# Shaping a nanobody against a RelE/ParE family toxin

The target was a RelE/ParE family toxin from a type II toxin-antitoxin system of Bacillota. Its binding site spanned strands, helices and loops, combining acidic side chains with arginines and a hydrophobic patch. The binder was a nanobody of 114 residues.

Target sequence: MKFQIELTERADRDLRNIFLYIALDLGSSKNAEKQVNRLWTAIHSLNELPERYRRYEKEPWYSRGIRIFPIDNYVALYIPYTEEQIVRIVMIMYSGRDISEQLNMV

Starting nanobody: QVQLVESGGGLVQAEGSLRLSCLVSGDLFSIALLGWYRQAPGKQREFVARINHRGSTNYADSVRGRFTISKDNSKKTLYLQMGSLQPEDTAVYYCRLRDLGDYWGQGTQVTVSS

In silico complex, binder last:
Amino acid sequence: MKFQIELTERADRDLRNIFLYIALDLGSSKNAEKQVNRLWTAIHSLNELPERYRRYEKEPWYSRGIRIFPIDNYVALYIPYTEEQIVRIVMIMYSGRDISEQLNMV
Amino acid sequence: QVQLVESGGGLVQAEGSLRLSCLVSGDLFSIALLGWYRQAPGKQREFVARINHRGSTNYADSVRGRFTISKDNSKKTLYLQMGSLQPEDTAVYYCRLRDLGDYWGQGTQVTVSS
């Protein structure tokens, strides 16, 4: 059973910003490419068994079905829609960030 | 907040065409995942078509080739062009907007007579 992966506009921007930070601020386009490729591959693995990662415990996001997928020093926040077999990737951030604060900023 | 208002439903003869509109209030239109769903009497609501922020579309098999989803970001309006309509397309049609939240319109009735 396979799900389609749909990135939000925010998640698209997050990947670009992660690339730009590593490539420009840290000075390594090679490492930027490697990190973004790892993130891309990982989020697309959610096409199978997307409910395997825990839900974010705070409301209203728990009831909205937000789940947390740790990848390296990042987390991907996502919602599986089982009736349509879609996984929506909501955002991708450093794992040390306050998830509630970031979700409230959208 | 976010409100979705469908229009354009009505009675049409088989093989006819209709265009549905969904006017969206609020700031999320251009970035959200937008879609059309329908519910026939006695049946569960089913997916019809969706369009993402990049303009990429997806359709249910039952409508592929006959229906076209599109949007106009400047008018904040989602469209469903329905062609080659059959009695089996009779349903209440709903628009849906998904971002962090999940929002539905009130629905518009489409009735296809033979």
């Amino acid at each position: 059973m396979k799900f389609q992966i749909e990135l939000t506009e925010r998640a698209d921007r997050d990947l670009r910003n992660i690339f730009l930070y590593i490539a420009l601020d840290l000075g390594s386009s090679k490492n930027a490419e490697k990190q973004v490729n790892r993130l891309w591959t990982a989020i697309h693995s959610l096409n199978e068994l997307p409910e395997r990662y825990r839900r974010y415990e705070k409301e209203p996001w728990y009831s909205r079905g937000i789940r947390i997928f740790p990848i390296d020093n990042y987390v991907a926040l996502y919602i599986p829609y089982t009736e349509e077999q879609i996984v929506r990737i909501v955002m991708i951030m450093y794992s040390g960030r306050d998830i509630s604060e970031q979700l409230n900023m959208v | 907040q976010v409100q979705l208002v469908e229009s354009g439903g009505g009675l049409v003869q088989a093989e006819g065409s209709l265009r549905l509109s969904c006017l969206v209030s609020g700031d999320l239109f251009s970035i959200a995942l937008l879609g059309w769903y329908r519910q026939a009497p006695g049946k569960q609501r089913e997916f019809v078509a969706r369009i993402n922020h990049r303009g990429s579309t997806n359709y249910a098999d039952s409508v592929r080739g006959r229906f076209t989803i599109s949007k106009d970001n400047s008018k904040k309006t989602l469209y469903l062009q329905m062609g080659s309509l059959q009695p089996e397309d009779t349903a209440v049609y709903y628009c849906r907007l998904r971002d962090l939240g999940d929002y539905w319109g009130q629905g518009t009735q489409v009735t296809v007579s033979s």

Residues are numbered sequentially along each chain, without an antibody scheme. In the starting model, the nanobody's binding loops CDR1 and CDR2 reached the toxin's N-terminal region, while CDR3 lay near toxin Tyr81 and Val90. Each round compared a mutation with the baseline, the best design up to that point. All structures, and all verdicts on whether binding rose, fell or held, were computed rather than measured.

## Round 1: Asp102Gly

Asp102 in CDR3 only grazed toxin Tyr81. For Asp102Gly, predicted binding was much lower. The variant had no reliable placement on the toxin. So faint a contact hardly explained this, but glycine may have made the loop too flexible.

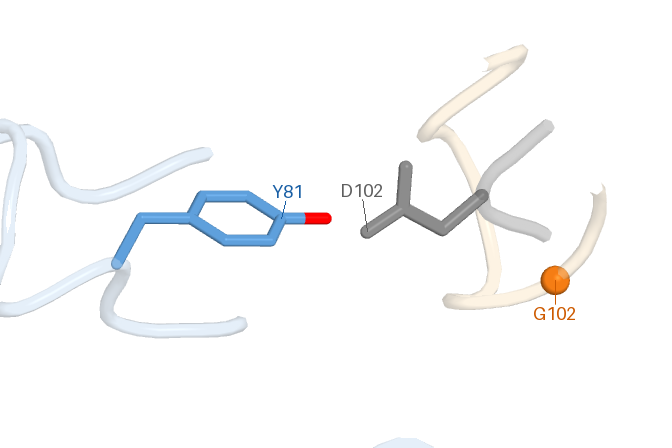
Asp102Gly near toxin Tyr81, with the old side chain in gray, the new one in orange and toxin residues in blue. Each close-up shows one of several predicted models, with close polar atoms joined by dashes; some don't hold up in repeat predictions, and the text doesn't count them.

## Round 2: Ala32Leu

Ala32 in CDR1 made marginal contact with toxin Arg88. The Ala32Leu variant was predicted to be far less able to bind.

Leucine engaged Arg88 no more than alanine had. Nanobody Asp99 gained bonds to toxin Tyr81 and Arg88, but framework Tyr37 and Phe47 lost their packing against toxin Glu84, and nanobody Arg50 released toxin Gln4. The added bulk probably shifted the binder.

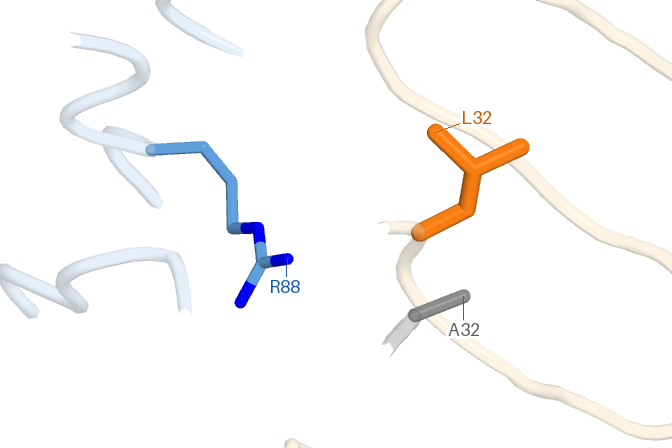
Ala32Leu beside toxin Arg88.

## Round 3: Arg50Glu

Arg50 in CDR2 met the toxin through a hydrogen bond to Gln4, a salt bridge with Glu84 and packing against Ile86. With Arg50Glu, the modelled grip loosened sharply. No dependable complex emerged, plausibly because reversing the charge turned attraction to Glu84 into repulsion.

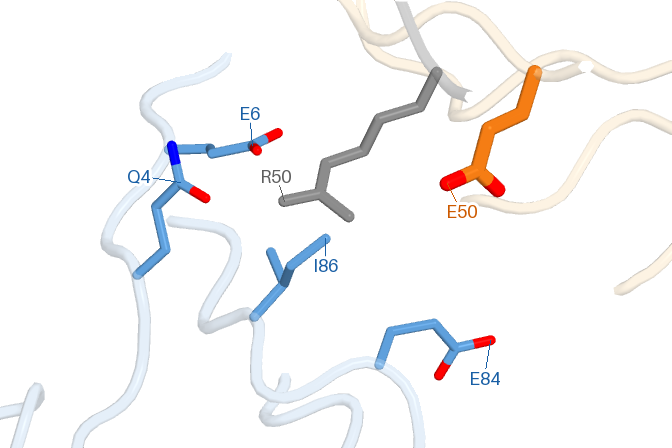
Arg50Glu with toxin Gln4, Glu6, Glu84 and Ile86.

## Round 4: Arg98Phe

Arg98 in CDR3 rested against toxin Tyr81 and formed a salt bridge with toxin Glu84. The computed consequence of Arg98Phe for complex formation was a loss.

The ring touched both residues but offered no charge. Glu84 also lost its hydrogen bond from nanobody Tyr37 and its salt bridge with nanobody Arg50, suggesting that the groups around this acid depended on one another.

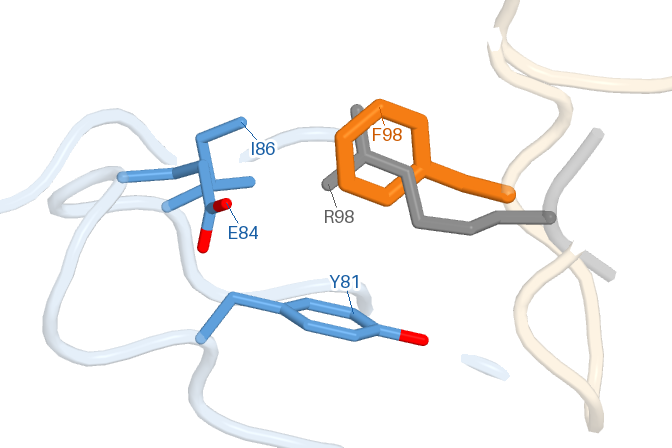
Arg98Phe with toxin Tyr81, Glu84 and Ile86.

## Round 5: Leu33Tyr

Leu33 in CDR1 lay against toxin Arg88. With Leu33Tyr, association seemed to deteriorate severely in the prediction. The nanobody could not be positioned with confidence, perhaps because a long, rigid phenol did not fit the space leucine had occupied.

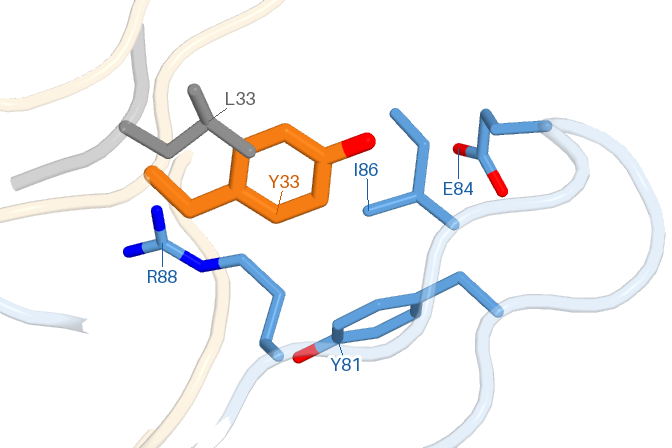
Leu33Tyr among toxin Tyr81, Glu84, Ile86 and Arg88.

## Round 6: Ile31Ser

Ile31 in CDR1 leaned on toxin Glu9. With Ile31Ser, affinity was expected to increase, and the variant became the baseline.

Serine kept the same contact, so no new interaction accounted for the gain. A small polar group may simply have suited a charged neighbour better than a branched hydrocarbon did.

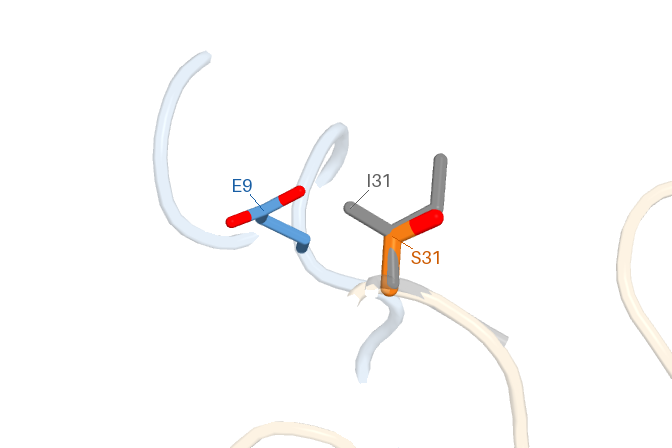
Ile31Ser beside toxin Glu9.

## Round 7: Leu33Pro

In the new baseline, nanobody Leu33 still touched toxin Arg88. For Leu33Pro, computed binding was lower.

Proline retained that contact, but the surroundings rearranged. The backbones of nanobody Ser31 and Phe47 bonded to toxin Arg88 and Glu83, respectively, while nanobody Tyr37 stopped packing against toxin Glu84 and nanobody Arg50 lost toxin Gln4. Proline's constrained backbone may have altered how the binder sat.

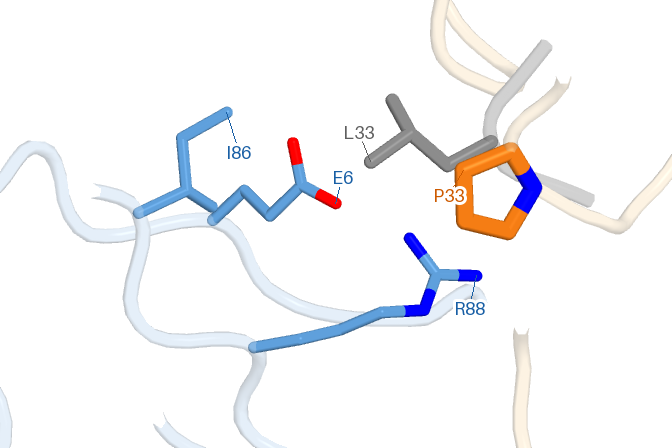
Leu33Pro with toxin Glu6, Ile86 and Arg88.

## Round 8: Ser31Asp

Nanobody Ser31 sat against toxin Glu9. Ser31Asp was predicted to leave the binder much less able to bind.

Aspartate touched toxin Thr8 and Glu9 and hydrogen-bonded to the toxin backbone at Glu9 and Arg10, while its own backbone bonded to toxin Arg88. However, nanobody Arg50 lost its bonds to toxin Gln4 and Glu84. The new contacts probably could not repay that loss and the cost of placing an acid beside Glu9.

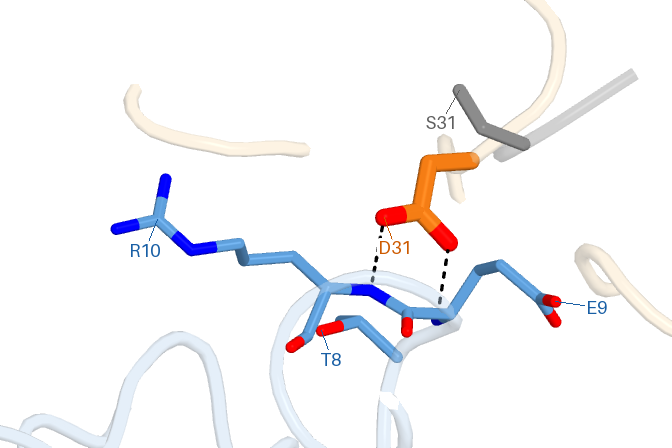
Ser31Asp with toxin Thr8, Glu9 and Arg10.

## Round 9: His53Trp

His53 in CDR2 covered toxin Thr8 and Glu9 and hydrogen-bonded to toxin Asp12. The predicted grip of the His53Trp variant tightened, and the mutation joined Ile31Ser in the baseline.

Tryptophan spread across Thr8, Glu9 and Asp12 and hydrogen-bonded to the backbone of toxin Leu7. Its broad ring and ring NH apparently outweighed the loss of the Asp12 bond and of nanobody Ser31's contact with Glu9.

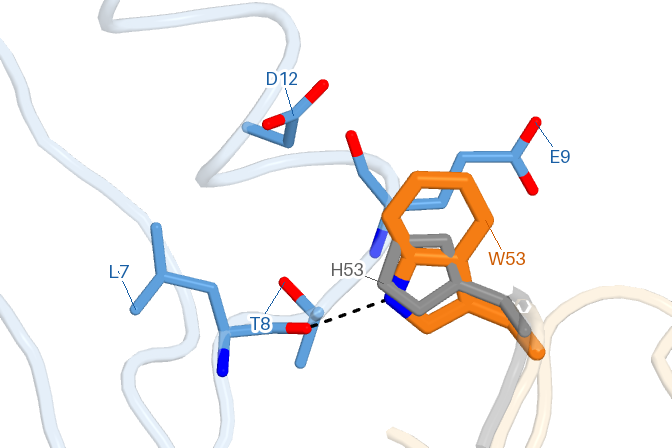
His53Trp with toxin Leu7, Thr8, Glu9 and Asp12.

## Round 10: Leu33Gly

Leu33Gly removed the nanobody side chain that rested on toxin Arg88. The modelled effect on complex formation was a large loss. No convincing binding arrangement was found. Glycine probably left a gap at the interface and may also have loosened the backbone.

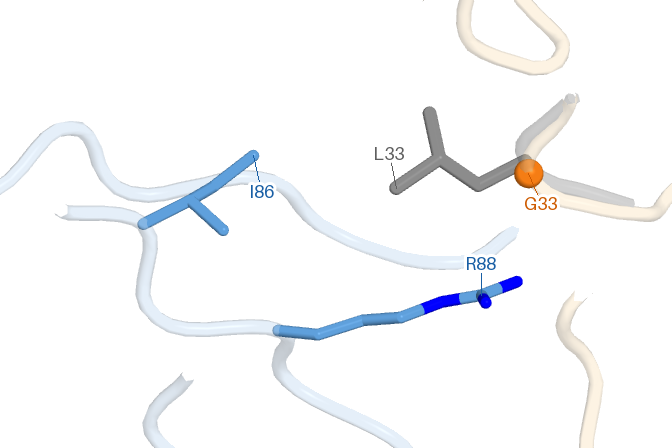
Leu33Gly near toxin Ile86 and Arg88.

## Round 11: Trp53Val

Nanobody Trp53 bonded to the toxin backbone at Leu7 and lay over toxin Thr8, Glu9 and Asp12. With Trp53Val, modelled association appeared to worsen greatly. The binder's position became uncertain. Valine has no side-chain hydrogen-bond donor and was presumably too short to cover this surface.

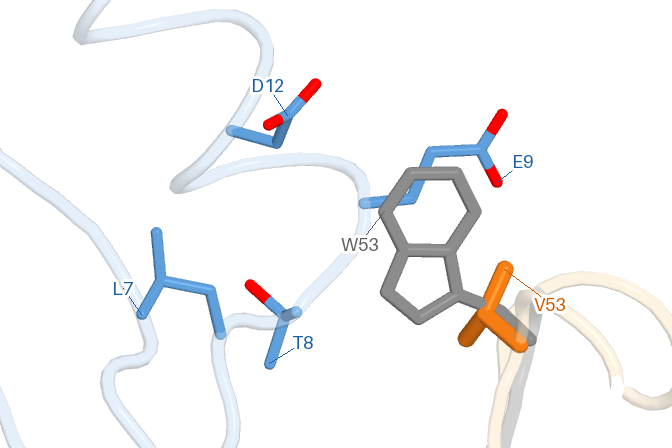
Trp53Val, overlaid on the baseline's pose, with toxin Leu7, Thr8, Glu9 and Asp12.

## Round 12: Trp53Arg

Trp53Arg replaced the same nanobody ring, which spanned toxin Leu7, Thr8, Glu9 and Asp12. Affinity was expected to decrease steeply.

Arginine preserved the Leu7 bond, touched Thr8 and Glu9, and added a salt bridge with Asp12. Elsewhere, nanobody Phe47 lost toxin Glu84, and the backbone of nanobody Asp99 lost its bond to toxin Arg88. Complementary charge seemed a poor substitute for a broad, rigid surface.

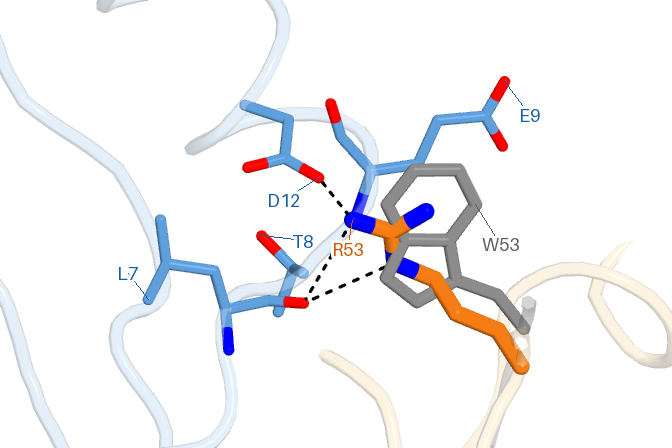
Trp53Arg with toxin Leu7, Thr8, Glu9 and Asp12.

## Round 13: Leu28Thr

Leu28 in CDR1 had no persistent contact with the toxin. For Leu28Thr, predicted binding was higher, and the mutation was carried forward with Ile31Ser and His53Trp.

Threonine made no lasting contact either, so the interface did not explain the gain. An indirect effect on the shape of the loop was one possibility.

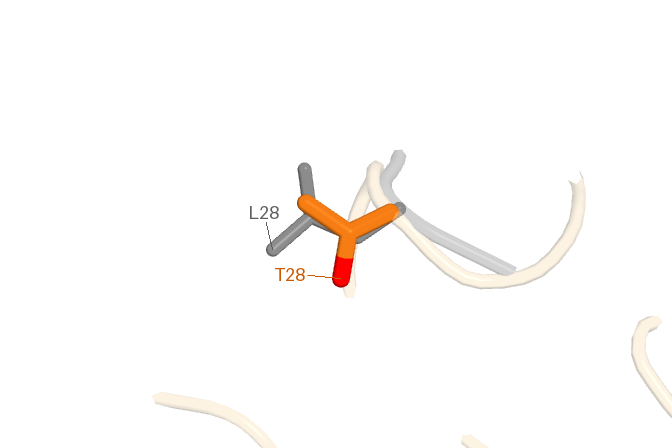
Leu28Thr, with no toxin residue near enough to be drawn.

## Round 14: Asp99Phe

Asp99 in CDR3 hydrogen-bonded to toxin Arg88 through its backbone. The Asp99Phe variant was computed to be far less capable of binding.

Phenylalanine kept that bond and reached toxin Val106, and nanobody Ser31 gained a hydrogen bond to toxin Glu9. These additions left the decline unexplained. Aspartate may have supported the loop or supplied useful negative charge near Arg88.

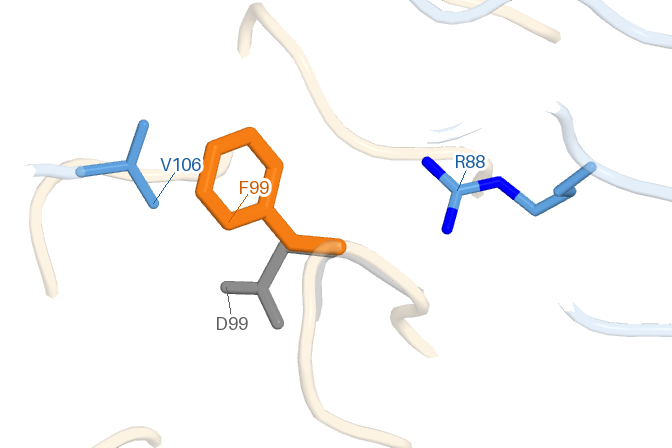
Asp99Phe with toxin Arg88 and Val106.

## Round 15: Arg98Lys

Nanobody Arg98 lay on toxin Tyr81 and paired with toxin Glu84. With Arg98Lys, the modelled grip slackened greatly.

Lysine kept both interactions and added a backbone bond to toxin Arg88, although nanobody Phe47 lost contact with Glu84. The contacts changed little for so large an effect. Arginine's flat guanidinium group may have provided a geometry that lysine's amine could not reproduce.

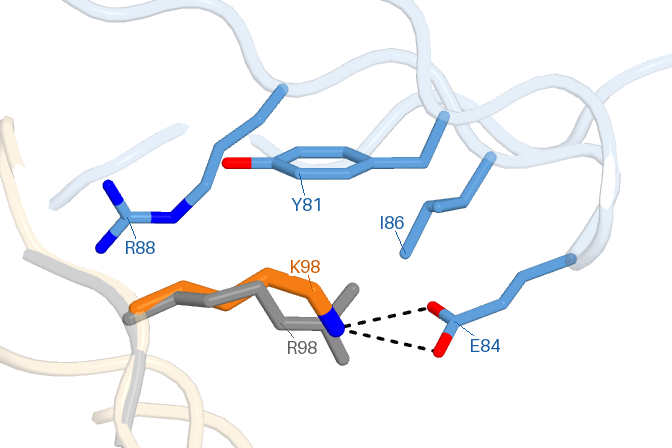
Arg98Lys with toxin Tyr81, Glu84, Ile86 and Arg88.

## Round 16: Leu33Gln

Nanobody Leu33 presented a nonpolar surface to toxin Arg88. The predicted consequence of Leu33Gln for complex formation was a heavy loss.

Glutamine gave up that packing and hydrogen-bonded to toxin Glu6 instead. Together with the tyrosine, proline and glycine variants, this suggested a need for a medium-sized hydrophobic side chain. Only proline had kept the Arg88 contact, and its setback was milder.

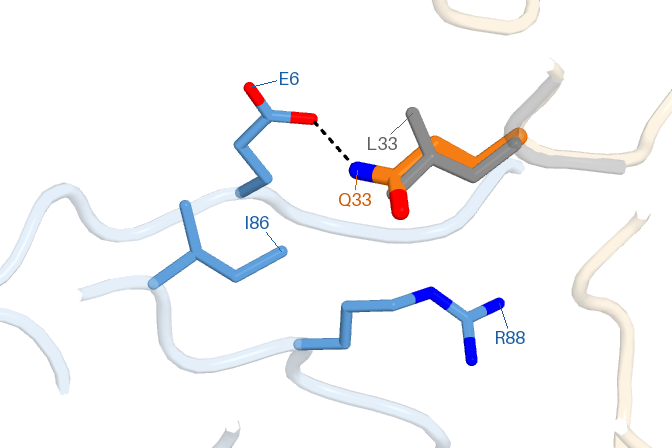
Leu33Gln with toxin Glu6, Ile86 and Arg88.

## Round 17: Arg98Ile

Arg98Ile replaced the nanobody arginine that engaged toxin Tyr81 and Glu84. In the prediction, association seemed to deteriorate drastically.

Isoleucine touched toxin Tyr81 and Arg88 and bonded to the latter through its backbone, as nanobody Asp99 ceased to do. Glu84 lost its salt bridges with nanobody positions 98 and 50, just as with phenylalanine. Arg98 therefore appeared to help organize the cluster around this acid.

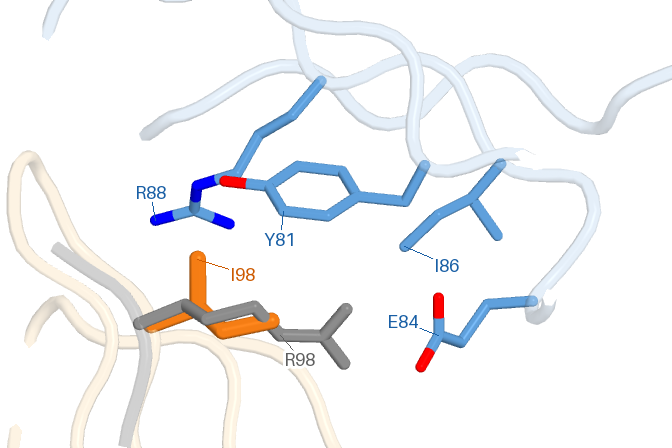
Arg98Ile with toxin Tyr81, Glu84, Ile86 and Arg88.

## Round 18: Arg50Asn

Nanobody Arg50 still hydrogen-bonded to toxin Gln4 and paired with toxin Glu84. With Arg50Asn, affinity was expected to fall sharply.

Asparagine merely brushed toxin Glu84 and Ile86. Nanobody Asn52 and Asp99 lost their hydrogen bonds to toxin Glu6 and Arg88, respectively, while CDR1 gained contacts with toxin Tyr81 and Arg88. The amide probably lacked both the reach and the charge needed here.

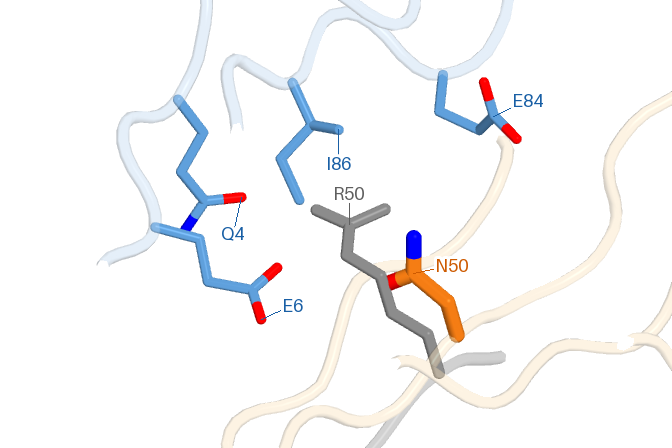
Arg50Asn with toxin Gln4, Glu6, Glu84 and Ile86.

## Round 19: Arg50Thr

Arg50Thr replaced the same nanobody link to toxin Gln4 and Glu84. Predicted binding was lower, and the baseline stood.

Threonine likewise only skimmed toxin Glu84 and Ile86, again suggesting a need for length and positive charge. Nanobody Asn52 kept its bond to toxin Glu6, however, and the backbone of nanobody Phe47 bonded to toxin Glu83, which may have made the loss smaller than with asparagine.

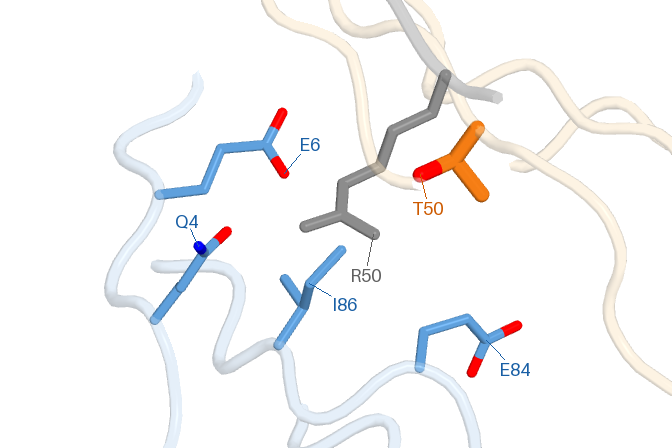
Arg50Thr with toxin Gln4, Glu6, Glu84 and Ile86.

## The final design: Leu28Thr, Ile31Ser and His53Trp

The best design carried these three mutations. It had a confidently modelled interface and was predicted to bind far better than the starting nanobody.

Final sequence: QVQLVESGGGLVQAEGSLRLSCLVSGDTFSSALLGWYRQAPGKQREFVARINWRGSTNYADSVRGRFTISKDNSKKTLYLQMGSLQPEDTAVYYCRLRDLGDYWGQGTQVTVSS

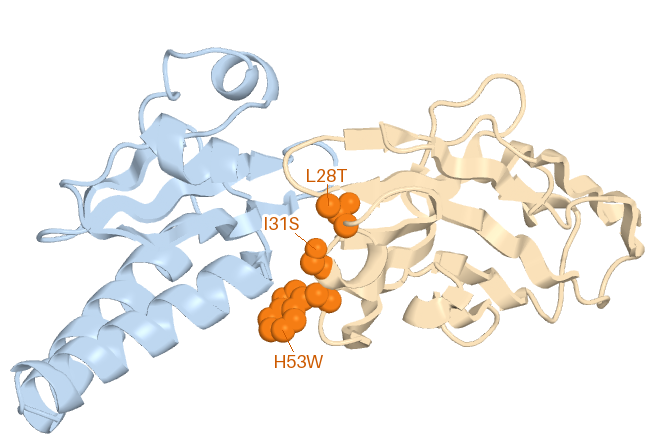
The whole final complex, with the toxin in pale blue, the nanobody in pale orange and the side chains changed by Leu28Thr, Ile31Ser and His53Trp as orange spheres.

## What this toxin wants from a binder

The predictions favored a binder that surrounded toxin Glu84. In the final model, nanobody Arg50, Arg96 and Arg98 formed salt bridges with it, while framework Tyr37 and Phe47 packed alongside. Arginine outperformed every replacement tried at positions 50 and 98, including lysine at 98.

Elsewhere on the nanobody, they favored tryptophan at 53 to cover toxin Thr8, Glu9 and Asp12, leucine at 33 against toxin Arg88, and small, neutral polar residues at 28 and 31. Nanobody Asn52 and Arg54 bonded to toxin Glu6 and Asp12, respectively, and nanobody Leu100 occupied the patch formed by toxin Trp61, Val90, Leu103 and Val106, although these positions were never varied.

The predictions argued against acids at nanobody positions 31 and 50, bulky hydrophobic groups at 32 and 99, and glycine at 33 or 102. Several variants gained hydrogen bonds or salt bridges yet fared worse, usually while disturbing the groups around toxin Glu84. The favored mutations left that cluster in place.